Engineer: An aromatic ring, from a phenylalanine on a helix, stands out at this site on a CoA-binding domain-containing protein from Chytridiomycetes.

The target is: MTPPTYSSAAKMALAQAQFFKQGKFAVVGASQDPSKFGYKVLKWYLNHDLPVVPINPNGRAIDNIPTLLSLSALPCASSYAISVITPPSVTRGVIAQAEELGIRHVWLQPGAEDAEALATATASGMNVIAGGGVCVLVSGSEAMRAAAKL

The starting 71-residue minibinder is: MKKEEEKEFRKILFEFMDKILLKLKKILEELGKNSGSISKSVYEILKEIIKIIQAEQMKLQLKYEYEDDKQ

Predicted structure:
């Protein structure tokens, strides 16, 4: 097996840029608690003027932004790129739902992934961003700028 | 009893990590305004340190604090 001409870092950077080409986003595991990363990631999208929908089964609004209970409530769900901030056992269900809905771009934030979730998403042909501590809060701005050049 | 002490310790730890991350992110922002080769080298090291700390904080929060948020 011969890798393409890009390094592993370049492949990750390309995957991140392709994630942002989607143009519509959802945050699975969004939280109303400002100390939680589900809140911080949601605010990151809002602060960058990106269209974003928070997803949380508790249904509580976040800073007066209505939440959706699940990915299945998204209009044209396949057009969304999703950031996932849930424990691995929950993430596995999120990946299965994403596949069913035709979602192609998934960013598993640190702590959300395990080998099973990653394998399932990869086998489904998704553009999966995971591992190495790669986090939208740190690399998202660069990835967004790179997406503008695609 | 001991679980209450562990919960309080985690709260203090997360607050400490948040304060450190805030400082590091401000330094990173200032370094990003500078294009020198030494500044670029320090920028990448600092970015990696921030990535490590934030990833561990996220992992710990998901492991120990997720159920608190489900309500």
């Amino acid at each position: 097996m011969t890798p393409p001409t890009y390094s592993s870092a370049a492949k990750m950077a390309l995957a991140q840029a392709q994630f942002f080409k989607q143009g519509k986003f959802a945050v699975v595991g969004a939280s109303q608690d400002p100390s939680k990363f589900g809140y911080k990631v949601l605010k990151w999208y809002l602060n960058h003027d990106l269209p974003v929908v928070p997803i949380n089964p508790n249904g509580r609004a976040i800073d007066n932004i209505p939440t959706l209970l699940s990915l299945s409530a998204l209009p044209c769900a396949s057009s969304y790129a999703i950031s996932v901030i849930t424990p691995p056992s929950v993430t596995r269900g999120v990946i299965a739902q994403a596949e069913e809905l035709g979602i192609r771009h998934v960013w598993l934030q640190p702590g959300a992934e395990d080998a099973e979730a990653l394998a399932t998403a990869t086998a489904s042909g998704m553009n999966v961003i995971a591992g190495g501590g790669v986090c939208v809060l740190v690399s998202g701005s660069e990835a967004m700028r790179a997406a503008a050049k695609l | 009893m001991k679980k209450e002490e562990e919960k309080e310790f985690r709260k203090i730890l997360f607050e400490f990590m948040d304060k450190i991350l805030l400082k590091l992110k401000k330094i990173l922002e200032e370094l990003g305004k500078n294009s020198g080769s030494i500044s670029k080298s320090v920028y990448e090291i600092l970015k990696e340190i921030i990535k490590i700390i934030q990833a561990e904080q996220m992992k710990l929060q998901l492991k120990y604090e997720y159920e608190d948020d489900k309500q």

How do they meet?

Analyst: Every structure and outcome here is computed rather than measured. The binder's second helix lays Gln54, Gln57, Met58 and Gln61 against that ring, target Phe37, and Leu62 against nearby loops. Binder Asp18 and Lys47 form salt bridges with target Lys40 and Glu142.

Engineer: With that as our baseline, which way would K47R/L62F move binding?

Analyst: Sharply downward, most likely. No reliable pose emerges. Binder Leu62 fits against target Ile85, Thr86, Gly111 and Ala112, where a ring may be too bulky, but the edit at the Glu142 bridge could contribute.

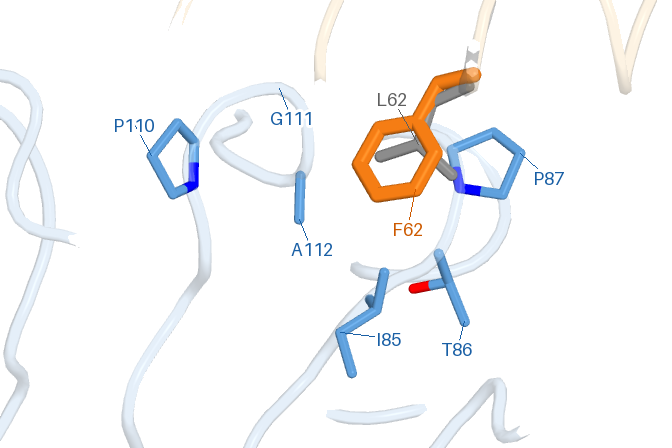
L62F, with the old side chain gray, the new orange, and target residues including Ile85, Thr86 and Gly111 blue. Throughout, dashed lines are the polar contacts of just the one model drawn; some don't hold up in repeat predictions, and the text doesn't count them.

Engineer: Does K51Q/Q61E reduce affinity?

Analyst: No, predicted affinity increases, and this becomes the baseline. Binder Gln51 keeps lysine's contact with target Gly133, adding Val138 and a hydrogen bond to the Gly132 backbone. Binder Glu61 retains the bond to target Phe37 but loses Ser35. Gln51 seems the likelier help, though neither edit is isolated.

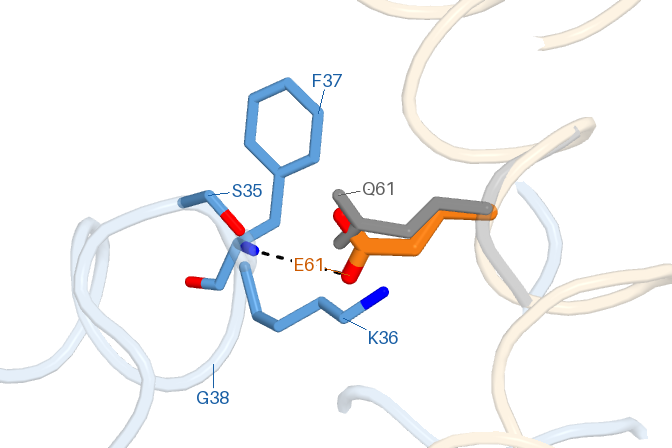
Q61E beside target Ser35, Lys36 and Phe37.

Engineer: What does E61A/L62M/D69N do to the strength of the complex?

Analyst: Nothing notable is predicted, so the baseline stays. Binder Ala61 touches target Phe37 without the hydrogen bond, flexible Met62 covers much of leucine's patch, and Asn69 removes a like charge near target Asp33. Small effects may cancel.

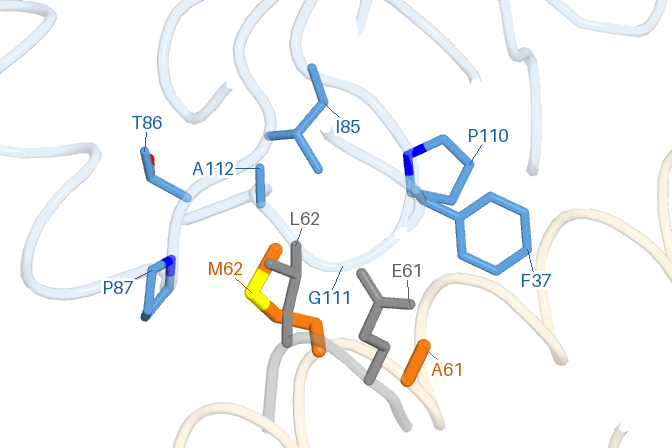
L62M and E61A near target Phe37, Ile85 and Pro87.

Engineer: If the baseline acquires K47V/E65R, where does binding go?

Analyst: Probably nowhere, and neither edit is kept. Binder Val47 gives up the bridge to target Glu142. Arg65 on the binder trades a bridge with target Lys36 for one with Asp33 and bonds to Ser35, but sits near Lys36's positive charge.

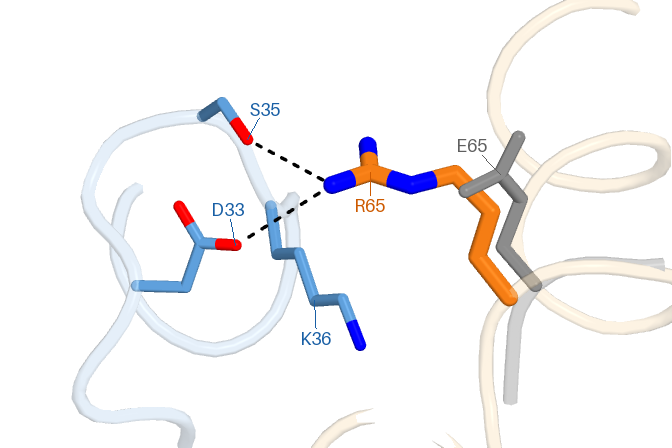
E65R with target Asp33, Ser35 and Lys36.

Engineer: Does Q51M/Q54E/K59I lower affinity?

Analyst: Yes, predicted affinity falls steeply, with no dependable pose. Methionine cannot replace binder Gln51's backbone bond, and Glu54 would bring charge toward target Phe37 and Leu137. Both explanations are inferences.

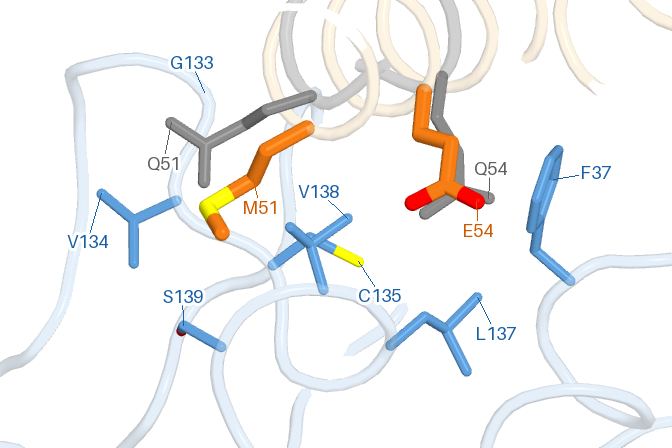
Q51M and Q54E, laid onto the earlier pose, near target Phe37, Gly133 and Leu137.

Engineer: How does L62E/E65G affect the complex?

Analyst: It is predicted to weaken it. Binder Glu62 loses target Ala112 and puts a carboxylate against nonpolar Ile85, probably a poor match. Binder Gly65 drops the bridge to target Lys36 and may loosen the helix.

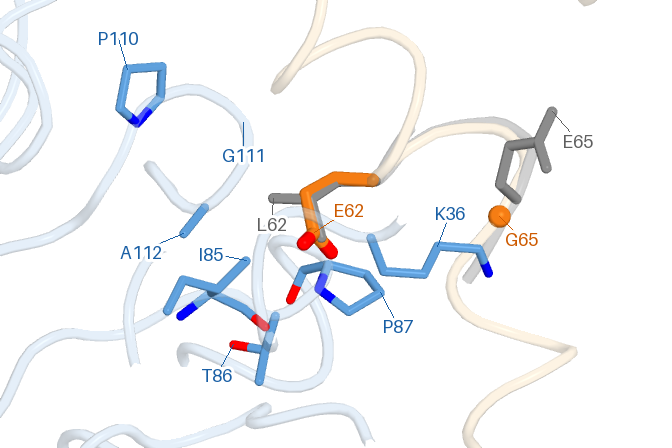
L62E and E65G near target Lys36, Ile85 and Ala112.

Engineer: Which direction would binding take with M58L/D69E?

Analyst: Downward, in the prediction. Binder Leu58 keeps target Phe37, Gln109 and Pro110 but misses Cys135, perhaps lacking methionine's reach. Binder Gln51 and Gln54 also lose packing, and Glu69 holds nothing steadily, although Asp18 regains its bridge.

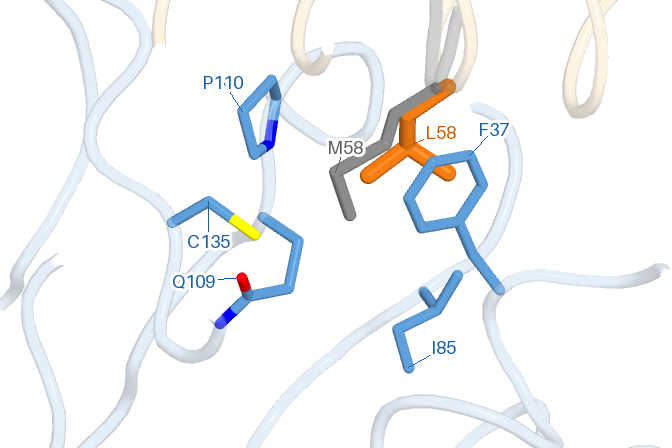
M58L among target Phe37, Gln109, Pro110 and Cys135.

Engineer: Does K23E/Q57L/K59R reduce affinity?

Analyst: No, computed affinity rises, giving a new baseline. Binder Leu57 offers target Phe37 a greasier partner than glutamine, and Arg59 spans target Pro110 as well as Gly111. Binder Glu23 makes no lasting contact, while Ile50 and Gln54 pick up target Val138. The credit can't be divided.

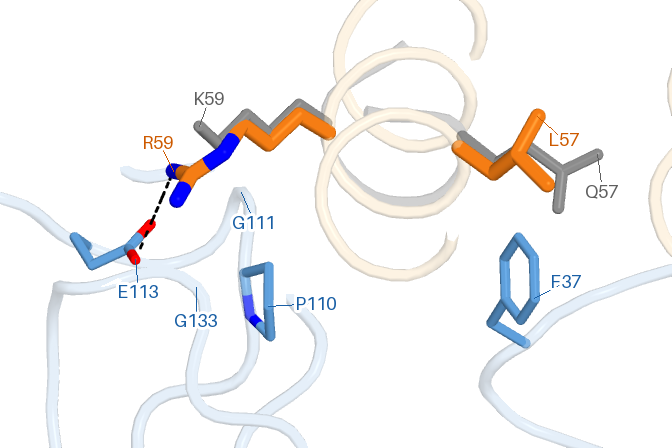
K59R and Q57L beside target Phe37, Pro110 and Gly111.

Engineer: What does K47E/Q51F do to the complex's strength?

Analyst: Weakens it, by prediction. Binder Glu47 loses the bridge to target Glu142 and may be repelled. Binder Phe51 adds packing on target Val138 but cannot hydrogen-bond to Gly132.

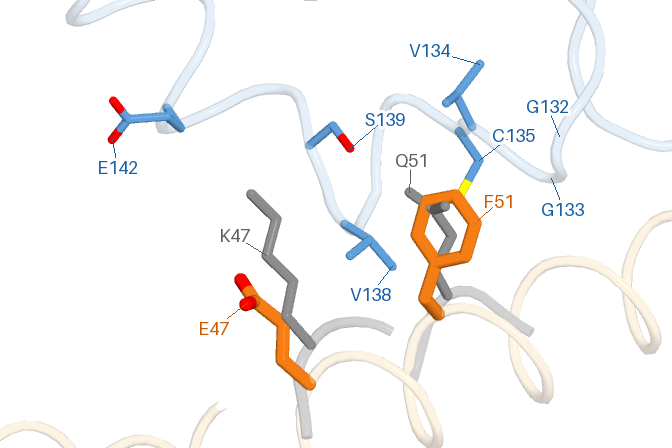
Q51F and K47E near target Gly132, Val138 and Glu142.

Engineer: Suppose the baseline takes I50M/M58L. Which way does binding move?

Analyst: Downward, most likely. Binder Met50 meets target Val138 as isoleucine does, while Leu58 again misses target Cys135. The same loss with different companion edits points toward a preference for Met58.

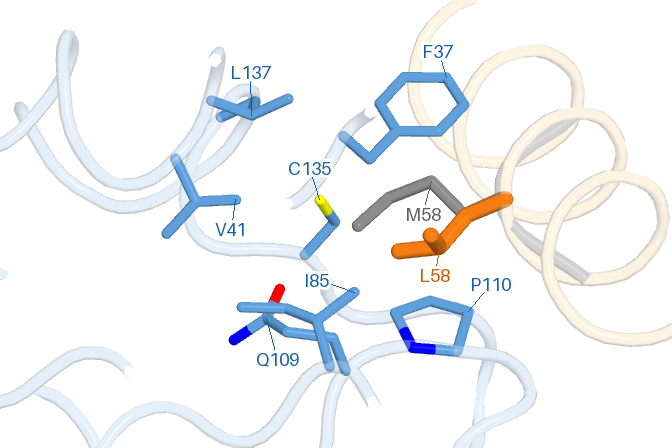
M58L with target Phe37, Pro110 and Cys135.

Engineer: Does Y43H/Q51N/E61W cost affinity?

Analyst: Yes, a large loss is predicted, and the binder can't be placed with confidence. Its Tyr43 only grazes target Glu142, so I suspect the other edits: asparagine may fall short of target Gly132, and tryptophan may crowd Lys36 and Phe37.

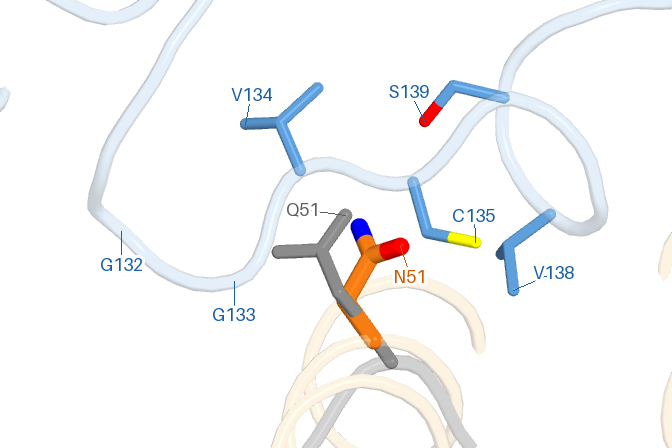
Q51N near target Gly132, Gly133 and Val134.

Engineer: What happens to the complex with F14R/E61R/L62I?

Analyst: It is expected to weaken greatly, with no trustworthy pose. Both arginines replace binder residues touching target Phe37, bringing positive charge toward Lys36 and Lys40. Isoleucine's branching may also misfit binder Leu62's place.

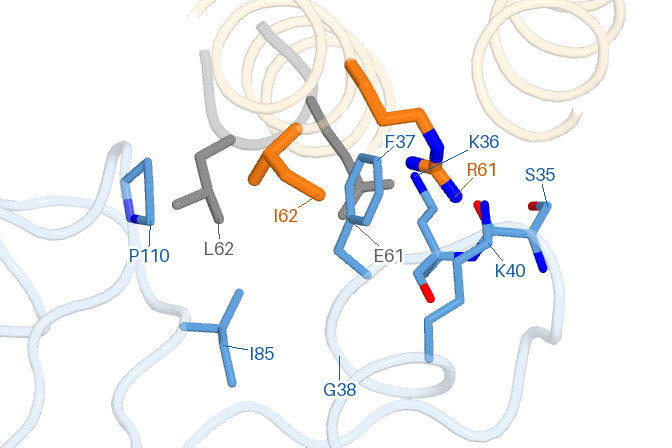
L62I and E61R, laid onto the earlier pose, near target Lys36, Phe37 and Ile85.

Engineer: Where would Q54V/Y66E send binding?

Analyst: Upward, the prediction says, and it becomes the baseline. Binder Val54 loses target Leu137 but keeps Cys135 and Val138, plausibly suiting that nonpolar patch. Binder Glu66 meets target Pro87 and hydrogen-bonds to Ser89, where the tyrosine has no steady hold. The gain comes despite binder Gln51 losing its backbone bond.

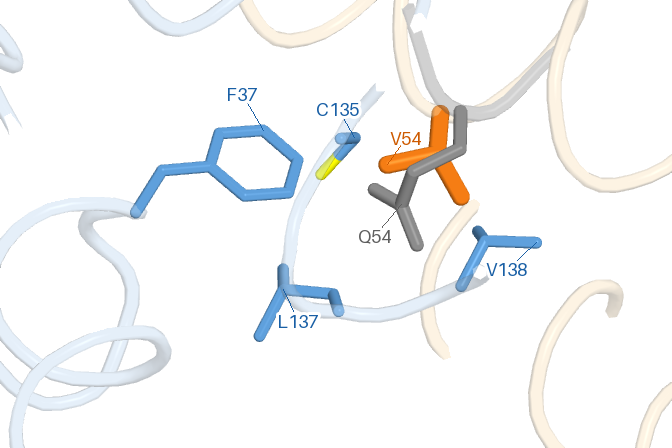
Q54V beside target Cys135, Leu137 and Val138.

Engineer: Does I38E/L57Q reduce affinity?

Analyst: Yes, modelled affinity decreases. Binder Gln57 still touches target Phe37, but is more polar, and the bridge to target Lys40 disappears. That fits a preference for leucine, though binder Glu38, making no steady target contact, could affect the fold.

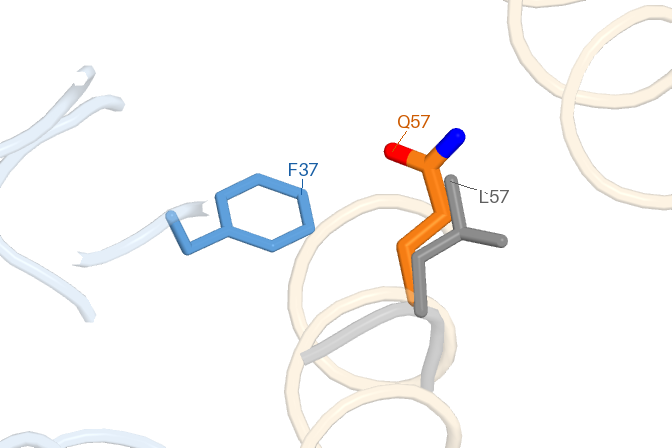
L57Q against target Phe37.

Engineer: What does K25E/S39A do to the complex?

Analyst: Nothing notable in the prediction, so the baseline stands. Neither binder position engages the target steadily, before or after.

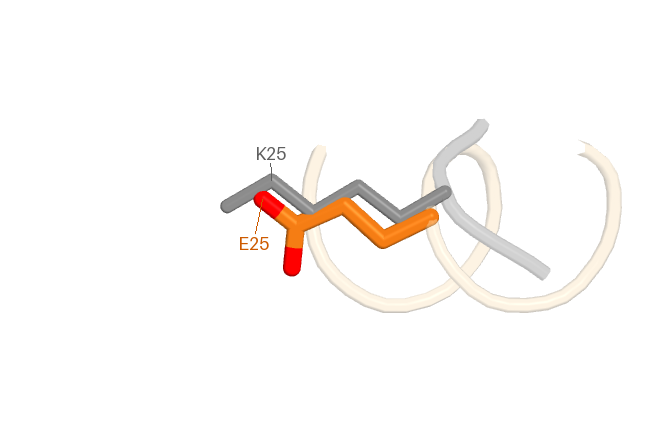
K25E, with no target residue close enough to draw.

Engineer: Which way would binding go with E61Q/E65Q?

Analyst: It is expected to stay flat, leaving the baseline unchanged. Binder Gln61 adds a bond to the target's Ser35 backbone, and Gln65 rests more fully on target Pro87, without evident benefit.

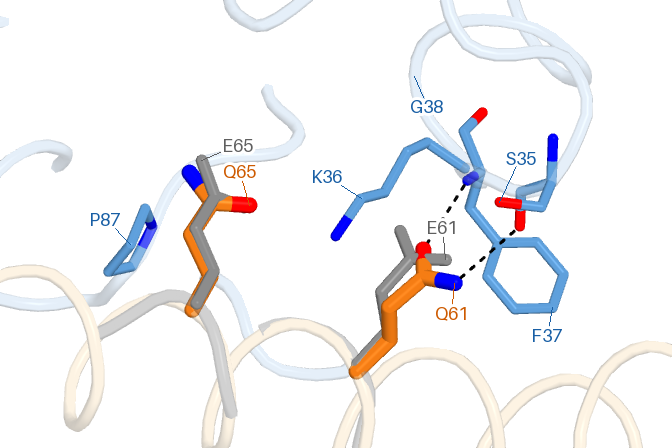
E61Q and E65Q near target Ser35, Phe37 and Pro87.

Engineer: Does K47L/E66A lower affinity?

Analyst: No, predicted affinity seems steady, and the baseline remains. Binder Leu47 keeps target Val138 without the Glu142 bridge, and Ala66 loses the bond to target Ser89. Both polar links look dispensable, hinting that binder Val54 matters more than Glu66.

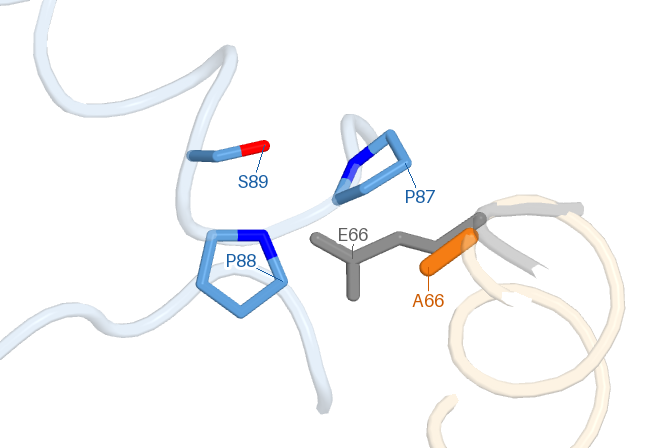
E66A beside target Pro87, Pro88 and Ser89.

Engineer: Which design is best overall?

Analyst: The one carrying K23E/K51Q/Q54V/Q57L/K59R/Q61E/Y66E, predicted to bind far better than the start, with a confident interface.

Its sequence is: MKKEEEKEFRKILFEFMDKILLELKKILEELGKNSGSISKSVYEILKEIIQIIVAELMRLELKYEEEDDKQ

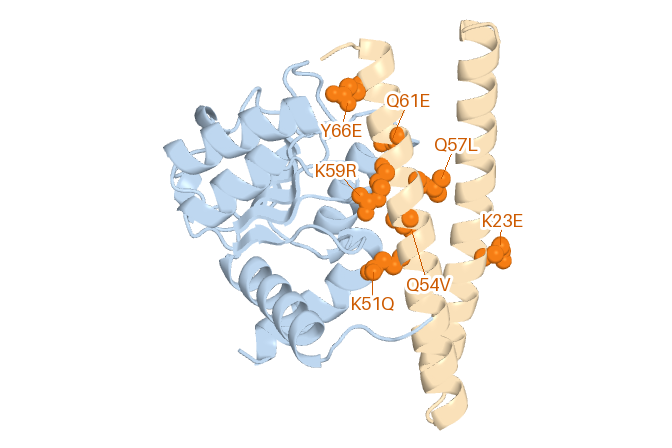
The final complex, target pale blue and binder pale orange, with side chains that differ from the start as orange spheres.

Engineer: So what does this target want?

Analyst: The predictions favor a helix with a nonpolar center: binder Val54 on target Cys135 and Val138, Leu57 on target Phe37, long Met58 reaching from that ring to Cys135, and leucine or perhaps methionine at 62 against target Ile85 and Gly111. Alongside, they favor binder Gln51 by target Gly133, and Arg59, which in the best design bridges to target Glu113. Binder positions 47, 61, 65 and 66 tolerate some uncharged replacements.

They disfavor designs with leucine at binder position 58, phenylalanine, isoleucine or glutamate at 62, tryptophan or arginine at 61, glutamate at 47 or 54, or methionine, phenylalanine or asparagine at 51. Because the edits come in groups, each individual preference remains an inference.